# Shaping an antibody against an I42 family protease inhibitor

A phenylalanine on a loop near the target's C terminus stands out in this site, surrounded by antibody tyrosines. The target is a protease inhibitor I42 family protein from Anaerolineae, possibly a single domain of it. Every structure here is modelled, and each effect on binding comes from computation, not experiment.

Target sequence: MKRTGLLFCLLLALAAVGCQSKAGQTILTEENNGQTITVAAGSEIVIKLEGNITTGYSWSVQDLDAQYLQQQGEEEYKSESDLIGAGGVSTFTFKAMQSGQTTLKMIYSRPFEKNTPPEKVFEISVDIQ

Starting antibody Fv: VH: QVQLQESGPGLVAPSQSLSITCTVSGFSLTSNFVNWVRQPPGKGLEWLGMILGENLKAYNSALKSRLSISKDNSKSQVFLKMNSLHTDDTARYYCARDEYLGLRYWGQGTTVTVSS VL: DIVLTQSPASLSASVGETVTITCRASGNIENVLAWYQQKQGKSPQLLVYYASYLADGVPSRFSGSGSGTQYSLKINSLQPDDFGSYYCQHLLNGAGTFGGGTKLEIK

Modelled complex:
């Protein structure tokens, strides 16, 4: 029962996440908000979030614990079409540095609007193995 | 240290094309807007257009048919091209980076004279 | 297309006076308005963004205000270094425009 239960829990965890978890790349979207994500140490987490930076709103990373996750390069923004105002996708890439657990929180806000709650929040738990 | 610097041809004949390069440092072109603005001698500022991220461009509607903005991320350069030049296109041309819906950082500008 | 109408086109004032420059938009711009100072021979410098936020390093004698279609830049206790040209600007959703400018001359 212990060995069968352990293997069953591992398989369910991978199926429940719905994302590829291996020593390459795990791609996340807003559909993964609030989830626990399991990744291997040394792998990358790529987060794609919808927004429209022509409005003054942008995604930003909050309180990243660099012992566990390090952002790779800068944010990349790609419009979903050539139409002005169509919005786009911001892409952030993180490297999982060492085994452990951490959180990753991002907010969508206008940085100059003080005392205003963020328009959107993206927050996940990351279990690095 | 955000910096922008324009480089252009100086003197161009009418009916020809203008090409100006904006070289940037201290920020990435993949997630920041670069705007083009011009100012004819003794006159006001005129917004020409912008490039945003990887694939979005916008132009002043009155000049759109003659303008093209492009970039090379690996060289940290933004390009302005204007076709079918008139003497009225004589101006100082600026590139500027948008921040918080305003043009926070400006290049020094480059003067282009359109004359026979 | 938003049109910005700036007034006055020129203004003369003495050191120590308070002046106000206005910018009227052809439609509601929801505080998305910036103000710039340009001294002769120099690049424009951002003074105010989002109608009322002062850019870093700008003296507190400058202030922006307004809403909807009506906006103002106020300069208290005018200094000799404040003369030059002033522009309002709207830039949102890939569309930009400048006001016609105000030339401020110190008497």
């Amino acid at each position: 029962m212990k060995r069968t239960g352990l293997l069953f829990c591992l398989l369910l965890a991978l199926a429940a996440v719905g994302c590829q978890s291996k020593a390459g790349q795990t791609i996340l979207t807003e559909e993964n908000n609030g989830q626990t994500i399991t990744v291997a140490a040394g792998s990358e987490i790529v987060i794609k979030l919808e927004g429209n930076i022509t409005t003054g709103y942008s995604w930003s990373v909050q309180d990243l614990d660099a012992q566990y996750l390090q952002q790779q390069g800068e944010e990349e923004y790609k419009s979903e079409s050539d139409l002005i105002g169509a919005g786009g996708v911001s892409t952030f890439t993180f490297k999982a540095m060492q085994s452990g657990q951490t959180t990753l929180k991002m907010i969508y806000s206008r940085p100059f609007e003080k005392n205003t709650p963020p328009e959107k929040v993206f927050e996940i738990s990351v279990d690095i193995q | 240290q955000v910096q922008l610097q324009e480089s252009g041809p100086g003197l161009v004949a009418p009916s020809q094309s203008l090409s100006i390069t904006c070289t940037v440092s201290g920020f990435s072109l993949t997630s920041n807007f670069v705007n083009w603005v011009r100012q004819p001698p003794g006159k006001g500022l005129e917004w020409l257009g912008m490039i945003l991220g990887e694939n979005l461009k916008a132009y002043n509607s009155a000049l759109k048919s003659r303008l093209s903005i492009s970039k090379d991320n690996s060289k940290s350069q933004v390009f302005l091209k204007m076709n079918s030049l008139h003497t009225d296109d004589t101006a100082r041309y600026y590139c500027a980076r948008d921040e918080y819906l305003g043009l926070r950082y400006w290049g020094q500008g480059t003067t282009v004279t359109v004359s026979s | 297309d938003i049109v910005l109408t700036q007034s006055p086109a020129s203004l003369s004032a003495s050191v120590g006076e308070t002046v106000t420059i206005t910018c009227r938009a052809s439609g509601n711009i929801e505080n998305v308005l910036a103000w710039y100072q340009q001294k002769q021979g120099k690049s424009p410098q951002l003074l105010v963004y989002y109608a009322s936020y002062l850019a870093d390093g700008v003296p507190s004698r400058f202030s922006g205000s307004g809403s909807g279609t009506q906006y103002s830049l106020k300069i208290n206790s005018l200094q000799p270094d404040d003369f030059g040209s002033y522009y309002c600007q709207h830039l949102l959703n890939g569309a930009g425009t400048f006001g016609g400018g105000t030339k401020l001359e110190i008497k």

HC and LC mark the antibody's heavy and light chains, each numbered sequentially; residues without either label belong to the target. Initially, HC Y100 and LC Y49, Y50 and Y53 surround that phenylalanine, F112. Other antibody residues meet the I53–T55 helix, the E76–S79 strand and I84. Each design is compared with the reference, the best design so far.

## HC F to M at position 33

Problem: What happens when this CDR-H1 ring becomes a flexible chain?

Solution: Predicted affinity increases greatly, and this design becomes the reference. HC F33 lies against I53 and T54, whereas methionine keeps only T54. New contacts join HC S28 to E74 and HC E54 to K78, although LC Y53 loses its hydrogen bond to the F112 backbone. The slimmer side chain may let the heavy chain settle along the strand.

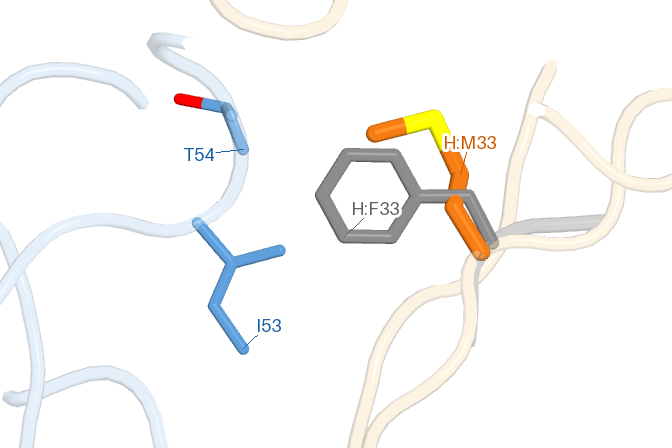
HC F to M at position 33 near I53 and T54, with the old side chain gray, the new one orange and target residues blue. In every panel, a dashed line is a polar contact in that particular model; a bond that most other predictions lack is treated as absent in the text.

## HC G to S at position 53

Problem: How does serine fare at this CDR-H2 position?

Solution: The design is a much poorer predicted binder. HC G53 only grazes Y77, and the serine version has no reliable pose. The loop may need glycine's small size or backbone freedom.

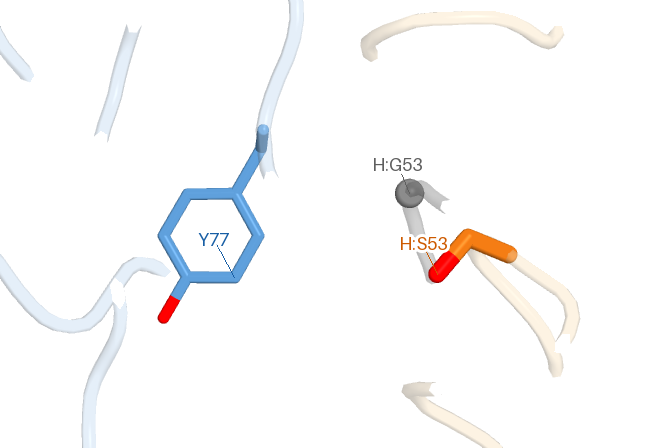
HC G to S at position 53, with Y77.

## LC L to S at position 92 and N to Y at position 93

Problem: What follows from changing two CDR-L3 neighbors?

Solution: The pair is predicted to destabilize the complex severely. In the reference, LC L92 rests on T55 and LC N93 forms a backbone hydrogen bond with T54. The new pose is too uncertain to interpret, and neither substitution can be singled out.

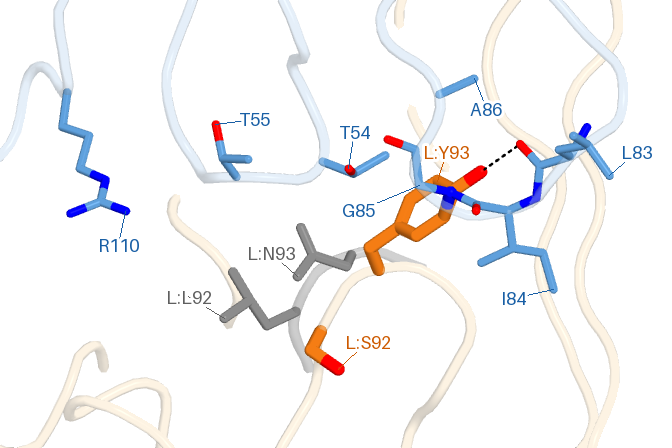
LC L to S at position 92 and N to Y at position 93, near T54, T55, I84 and R110.

## HC L to V at position 101 and LC G to S at position 94

Problem: What if a CDR-H3 side chain shrinks while CDR-L3 gains one?

Solution: The modelled interaction gets much weaker. HC L101 covers T55 and G56, but the shorter valine reaches only T55. LC G94 brushes T54 and I84, serine only I84, and LC N93 loses its bond to T54. Contacts gained with E76, D82 and R110 do not compensate, and either substitution could be responsible.

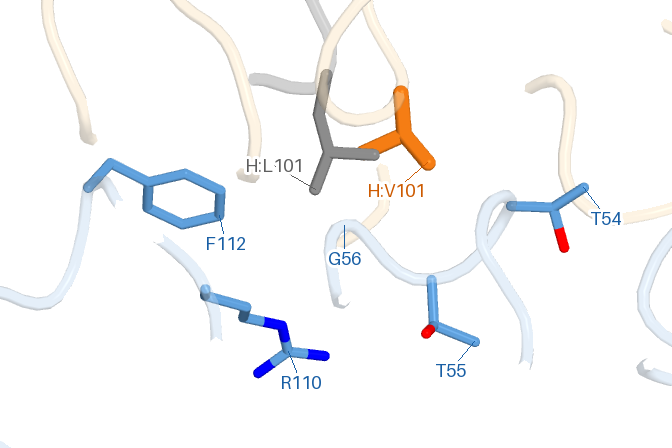
HC L to V at position 101, with T54, T55, G56, R110 and F112.

## HC S to E at position 31

Problem: What does a negative charge do here in CDR-H1?

Solution: Predicted affinity decreases sharply. HC S31 sits against E75 and hydrogen-bonds to its backbone. Glutamate yields no trustworthy pose, plausibly because it brings a longer, acidic side chain toward E74, E75 and E76.

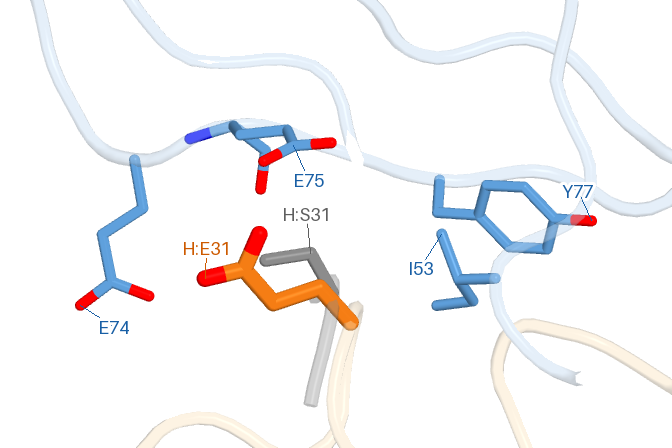
HC S to E at position 31, with I53, E74, E75 and Y77.

## LC G to L at position 94

Problem: How does leucine behave at this CDR-L3 site?

Solution: The design comes out behind in the prediction. Leucine packs against T54 and I84, which glycine merely skims. However, HC M33 loses T54, HC L56 loses I84 and LC L92 loses T55, while HC E54 approaches the like-charged E76. The added bulk seems to displace existing contacts.

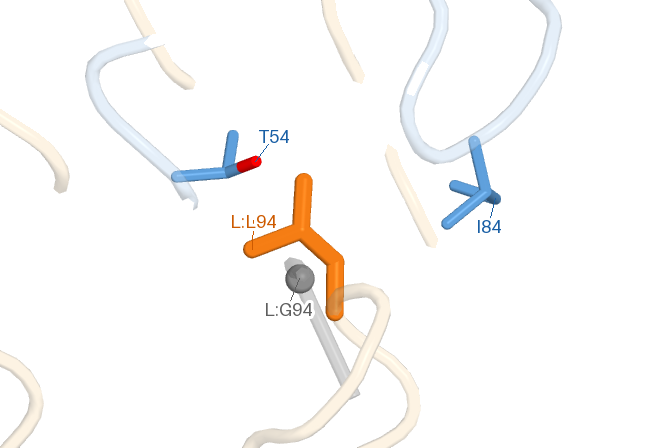
LC G to L at position 94, with T54 and I84.

## HC M to L at position 33

Problem: How does leucine compare with methionine?

Solution: The modelled interaction becomes far weaker. Both touch T54, but HC S28 now loses E74, and HC E54 loses K78 and its backbone bond with Y77. Branching, like the original ring, may hinder the heavy chain's approach to the strand.

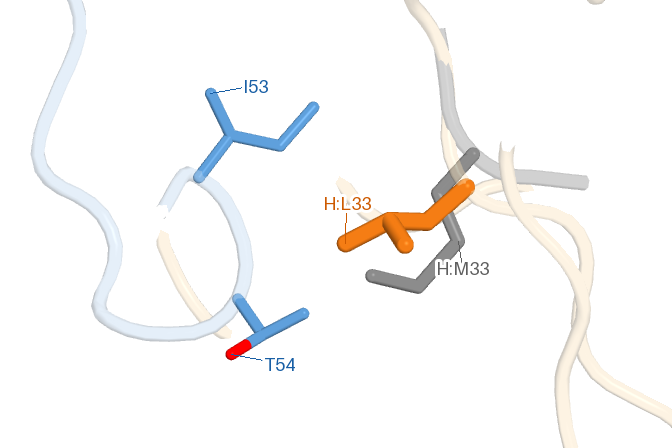
HC M to L at position 33, with I53 and T54.

## HC S to G at position 28

Problem: What does removing this CDR-H1 side chain do?

Solution: The substitution is predicted to stabilize the complex and joins methionine in the reference. HC S28 leans on E74, whereas glycine hydrogen-bonds to it through the backbone. Glycine's flexibility probably helps orient that bond.

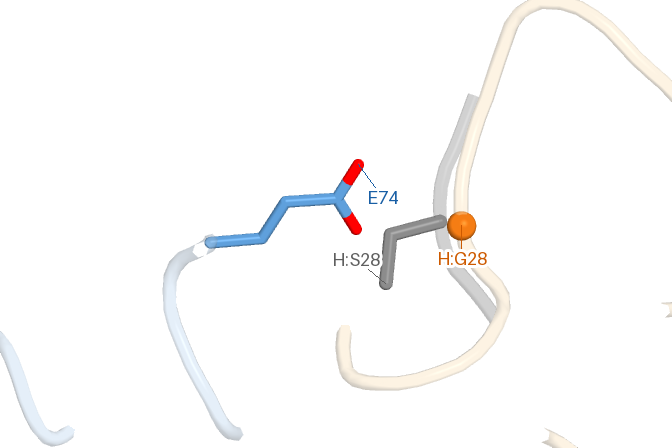
HC S to G at position 28, with E74.

## HC K to F at position 57

Problem: What if this CDR-H2 lysine becomes aromatic?

Solution: Predicted affinity decreases. Both side chains make only glancing contact with I84, so the contacts do not explain the difference.

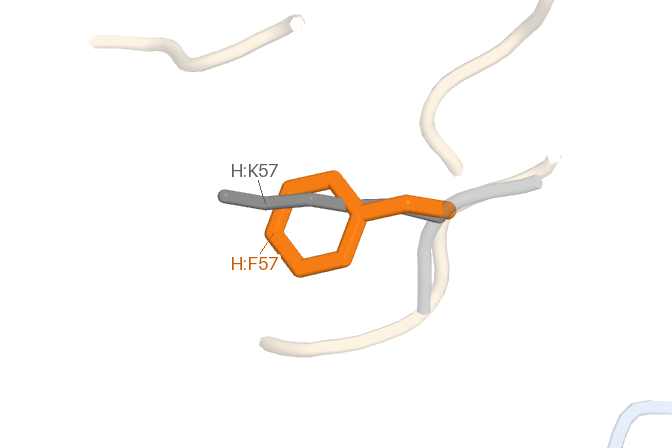
HC K to F at position 57, with no target residue close enough to draw.

## HC G to S at position 53, with HC G28 present

Problem: How does this serine fare in the updated reference?

Solution: It again falls far behind in the prediction. Glycine lightly touches Y77, and serine once more leaves the pose unresolved.

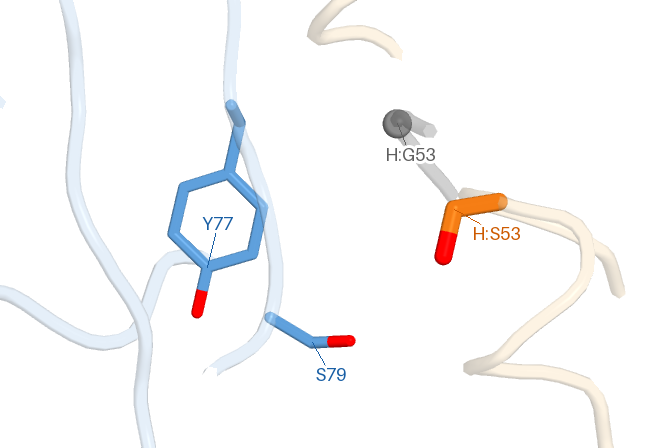
HC G to S at position 53, with Y77 and S79.

## HC L to F at position 29

Problem: What does a larger hydrophobic residue do within CDR-H1?

Solution: It makes a much poorer predicted binder. Either residue scarcely meets E74, but HC T30 loses E76 and its backbone bond with Y77, and HC S31 loses its bond to E75. The ring probably reshapes the loop that positions them.

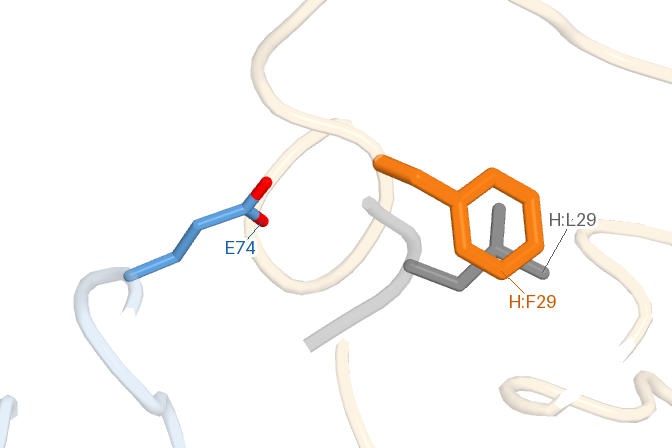
HC L to F at position 29, with E74.

## HC L to S at position 56

Problem: What happens when this CDR-H2 leucine turns small and polar?

Solution: Predicted affinity drops steeply. Leucine packs against S79 and I84; serine keeps I84 and hydrogen-bonds to S79. HC N55 stops packing on S79, while other residues gain contacts with I53 and I84. The new bond apparently cannot replace leucine's nonpolar bulk.

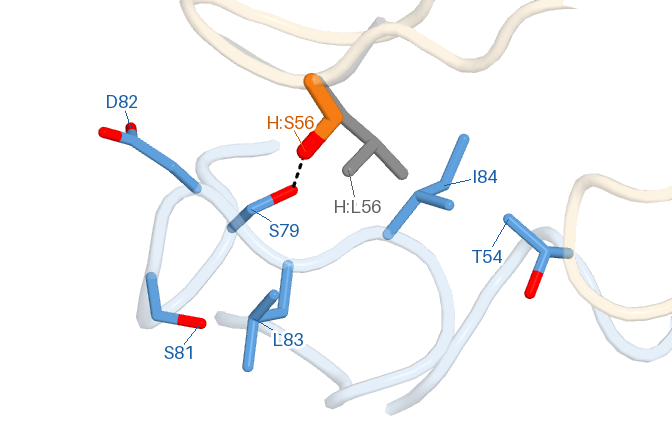
HC L to S at position 56, near S79, D82 and I84.

## HC M to K at position 50

Problem: How does a positive charge fare at the base of CDR-H2?

Solution: It is predicted to destabilize the complex greatly. Methionine grazes T54, while lysine makes no lasting target contact. HC L52 loses I53 and Y77, and LC Y50 loses a hydrogen bond to E113, despite gains at I53, K78 and D82 by other residues. The charge may disturb the packing that supports the loop.

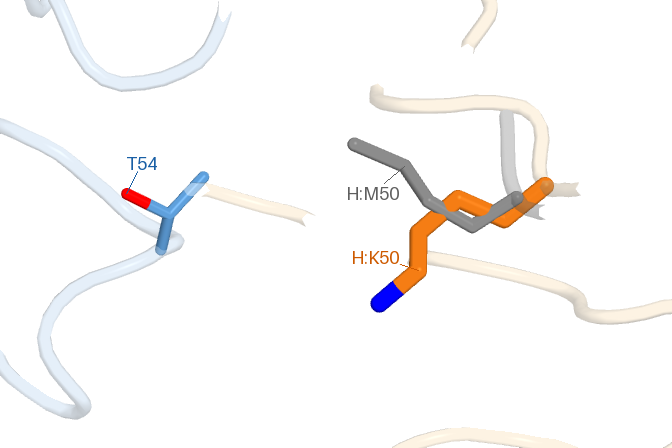
HC M to K at position 50, with T54.

## HC G to T at position 53

Problem: What does threonine do in place of glycine?

Solution: The modelled interaction weakens greatly. Threonine turns a faint touch on Y77 into packing and hydrogen-bonds to S79. Yet HC E54 loses K78 and its backbone bond with Y77, and HC N55 loses its bond to the S79 backbone. A side chain here seems to disrupt pairing with the strand.

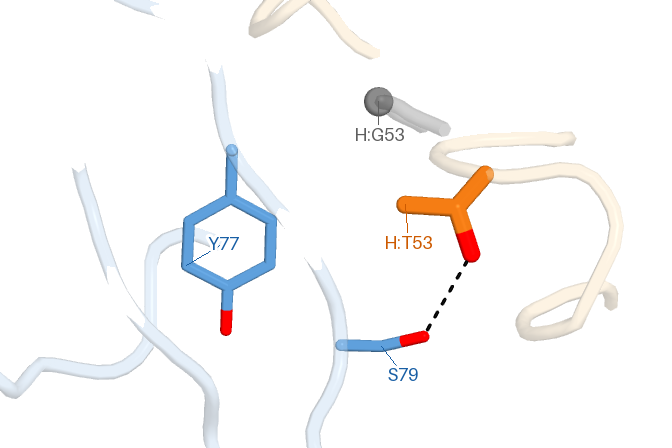
HC G to T at position 53, with Y77 and S79.

## HC G to L at position 53 and LC Y to M at position 53

Problem: What comes of pairing these CDR-H2 and CDR-L2 substitutions?

Solution: The design comes out far behind in the prediction. Leucine spreads over Y77, K78 and S79, but HC E54 loses its Y77 bond and HC N55 its S79 packing. Methionine hardly reaches F112, where LC Y53 packs. Both changes could contribute.

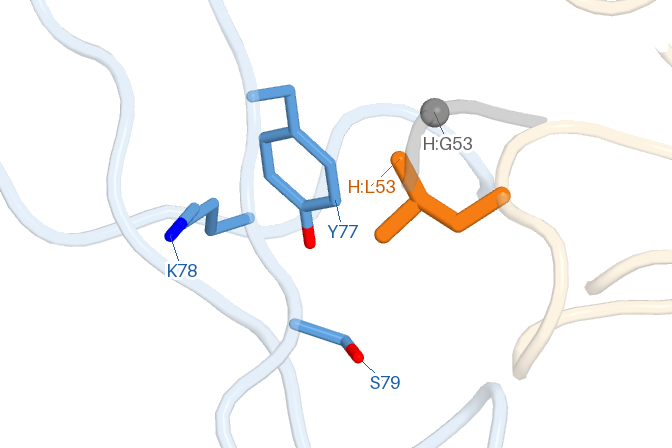
HC G to L at position 53, with Y77, K78 and S79, and the old binder laid onto the new pose.

## HC M to H at position 33

Problem: How does a polar ring compare with methionine?

Solution: Predicted affinity decreases dramatically. Methionine contacts T54, while histidine gives no dependable pose. This too is consistent with a preference for a flexible, unbranched chain.

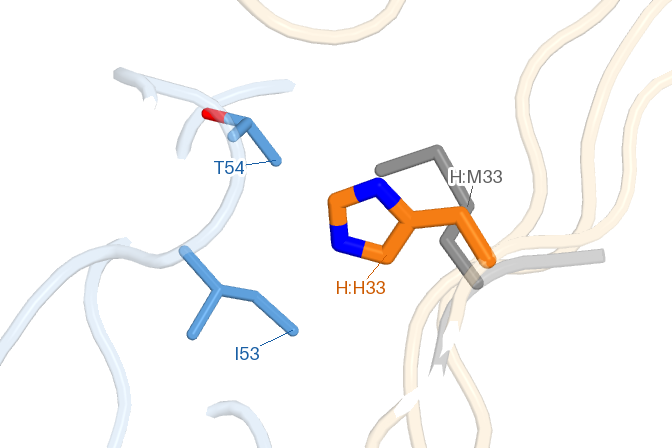
HC M to H at position 33, with I53 and T54.

## HC A to K at position 58 and E to K at position 99

Problem: What do lysines in CDR-H2 and CDR-H3 do together?

Solution: The design is a better predicted binder and becomes the reference. HC A58 packs on I84, whereas lysine skims D82, L83 and I84. HC position 99 has no stable target contact either way. LC Y50 gains packing on R110 but loses its E113 bond, LC N93 trades its T54 bond for I84 packing, and LC L92 leaves T55. A more positive binder may suit this acidic site, though neither lysine is tested alone.

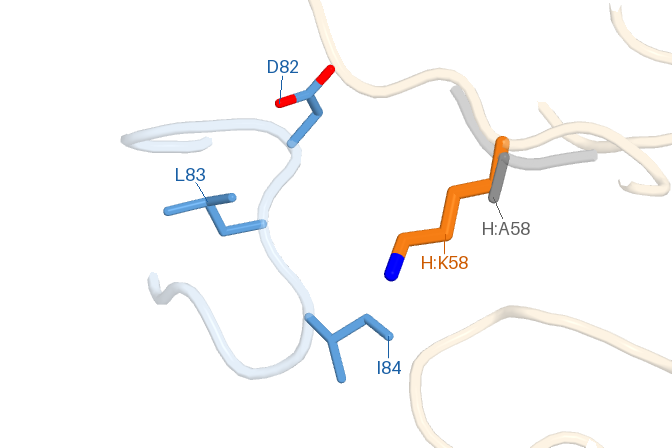
HC A to K at position 58, with D82, L83 and I84.

## What this target wants

The best design overall carries HC G28, M33, K58 and K99, with an unchanged light chain. It is a far better predicted binder than the start, with a confidently modelled interface.

Final sequence: VH: QVQLQESGPGLVAPSQSLSITCTVSGFGLTSNMVNWVRQPPGKGLEWLGMILGENLKKYNSALKSRLSISKDNSKSQVFLKMNSLHTDDTARYYCARDKYLGLRYWGQGTTVTVSS VL: DIVLTQSPASLSASVGETVTITCRASGNIENVLAWYQQKQGKSPQLLVYYASYLADGVPSRFSGSGSGTQYSLKINSLQPDDFGSYYCQHLLNGAGTFGGGTKLEIK

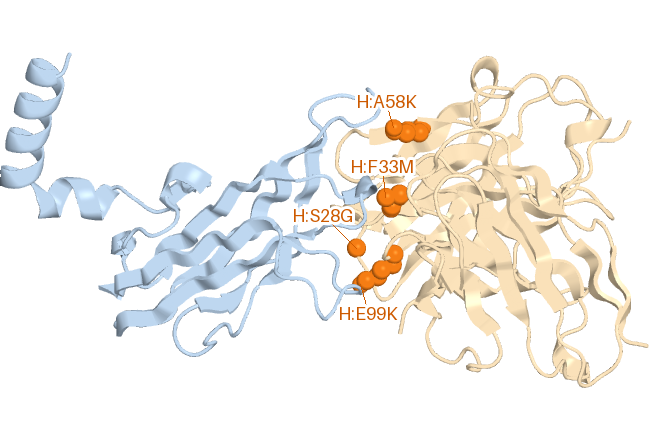
The final complex, with the target pale blue, the binder pale orange and changed side chains as orange spheres.

The predictions favor close backbone contact along E74–S79, with hydrogen bonds from HC G28, T30, S31, E54 and N55. They favor glycine at HC positions 28 and 53, a small polar residue at 31, leucine at 29 and 56, and flexible methionine at 33 and 50. The two added lysines are favored as a pair.

The best model also keeps HC L52 on I53 and Y77, HC L101 on T55 and G56, and the four tyrosines around F112, although none of these is tested alone.

The predictions disfavor side chains at HC position 53 and LC position 94, rings or branching at HC position 33, glutamate at HC position 31 and lysine at HC position 50. A new local contact tends not to pay when it costs neighboring residues theirs.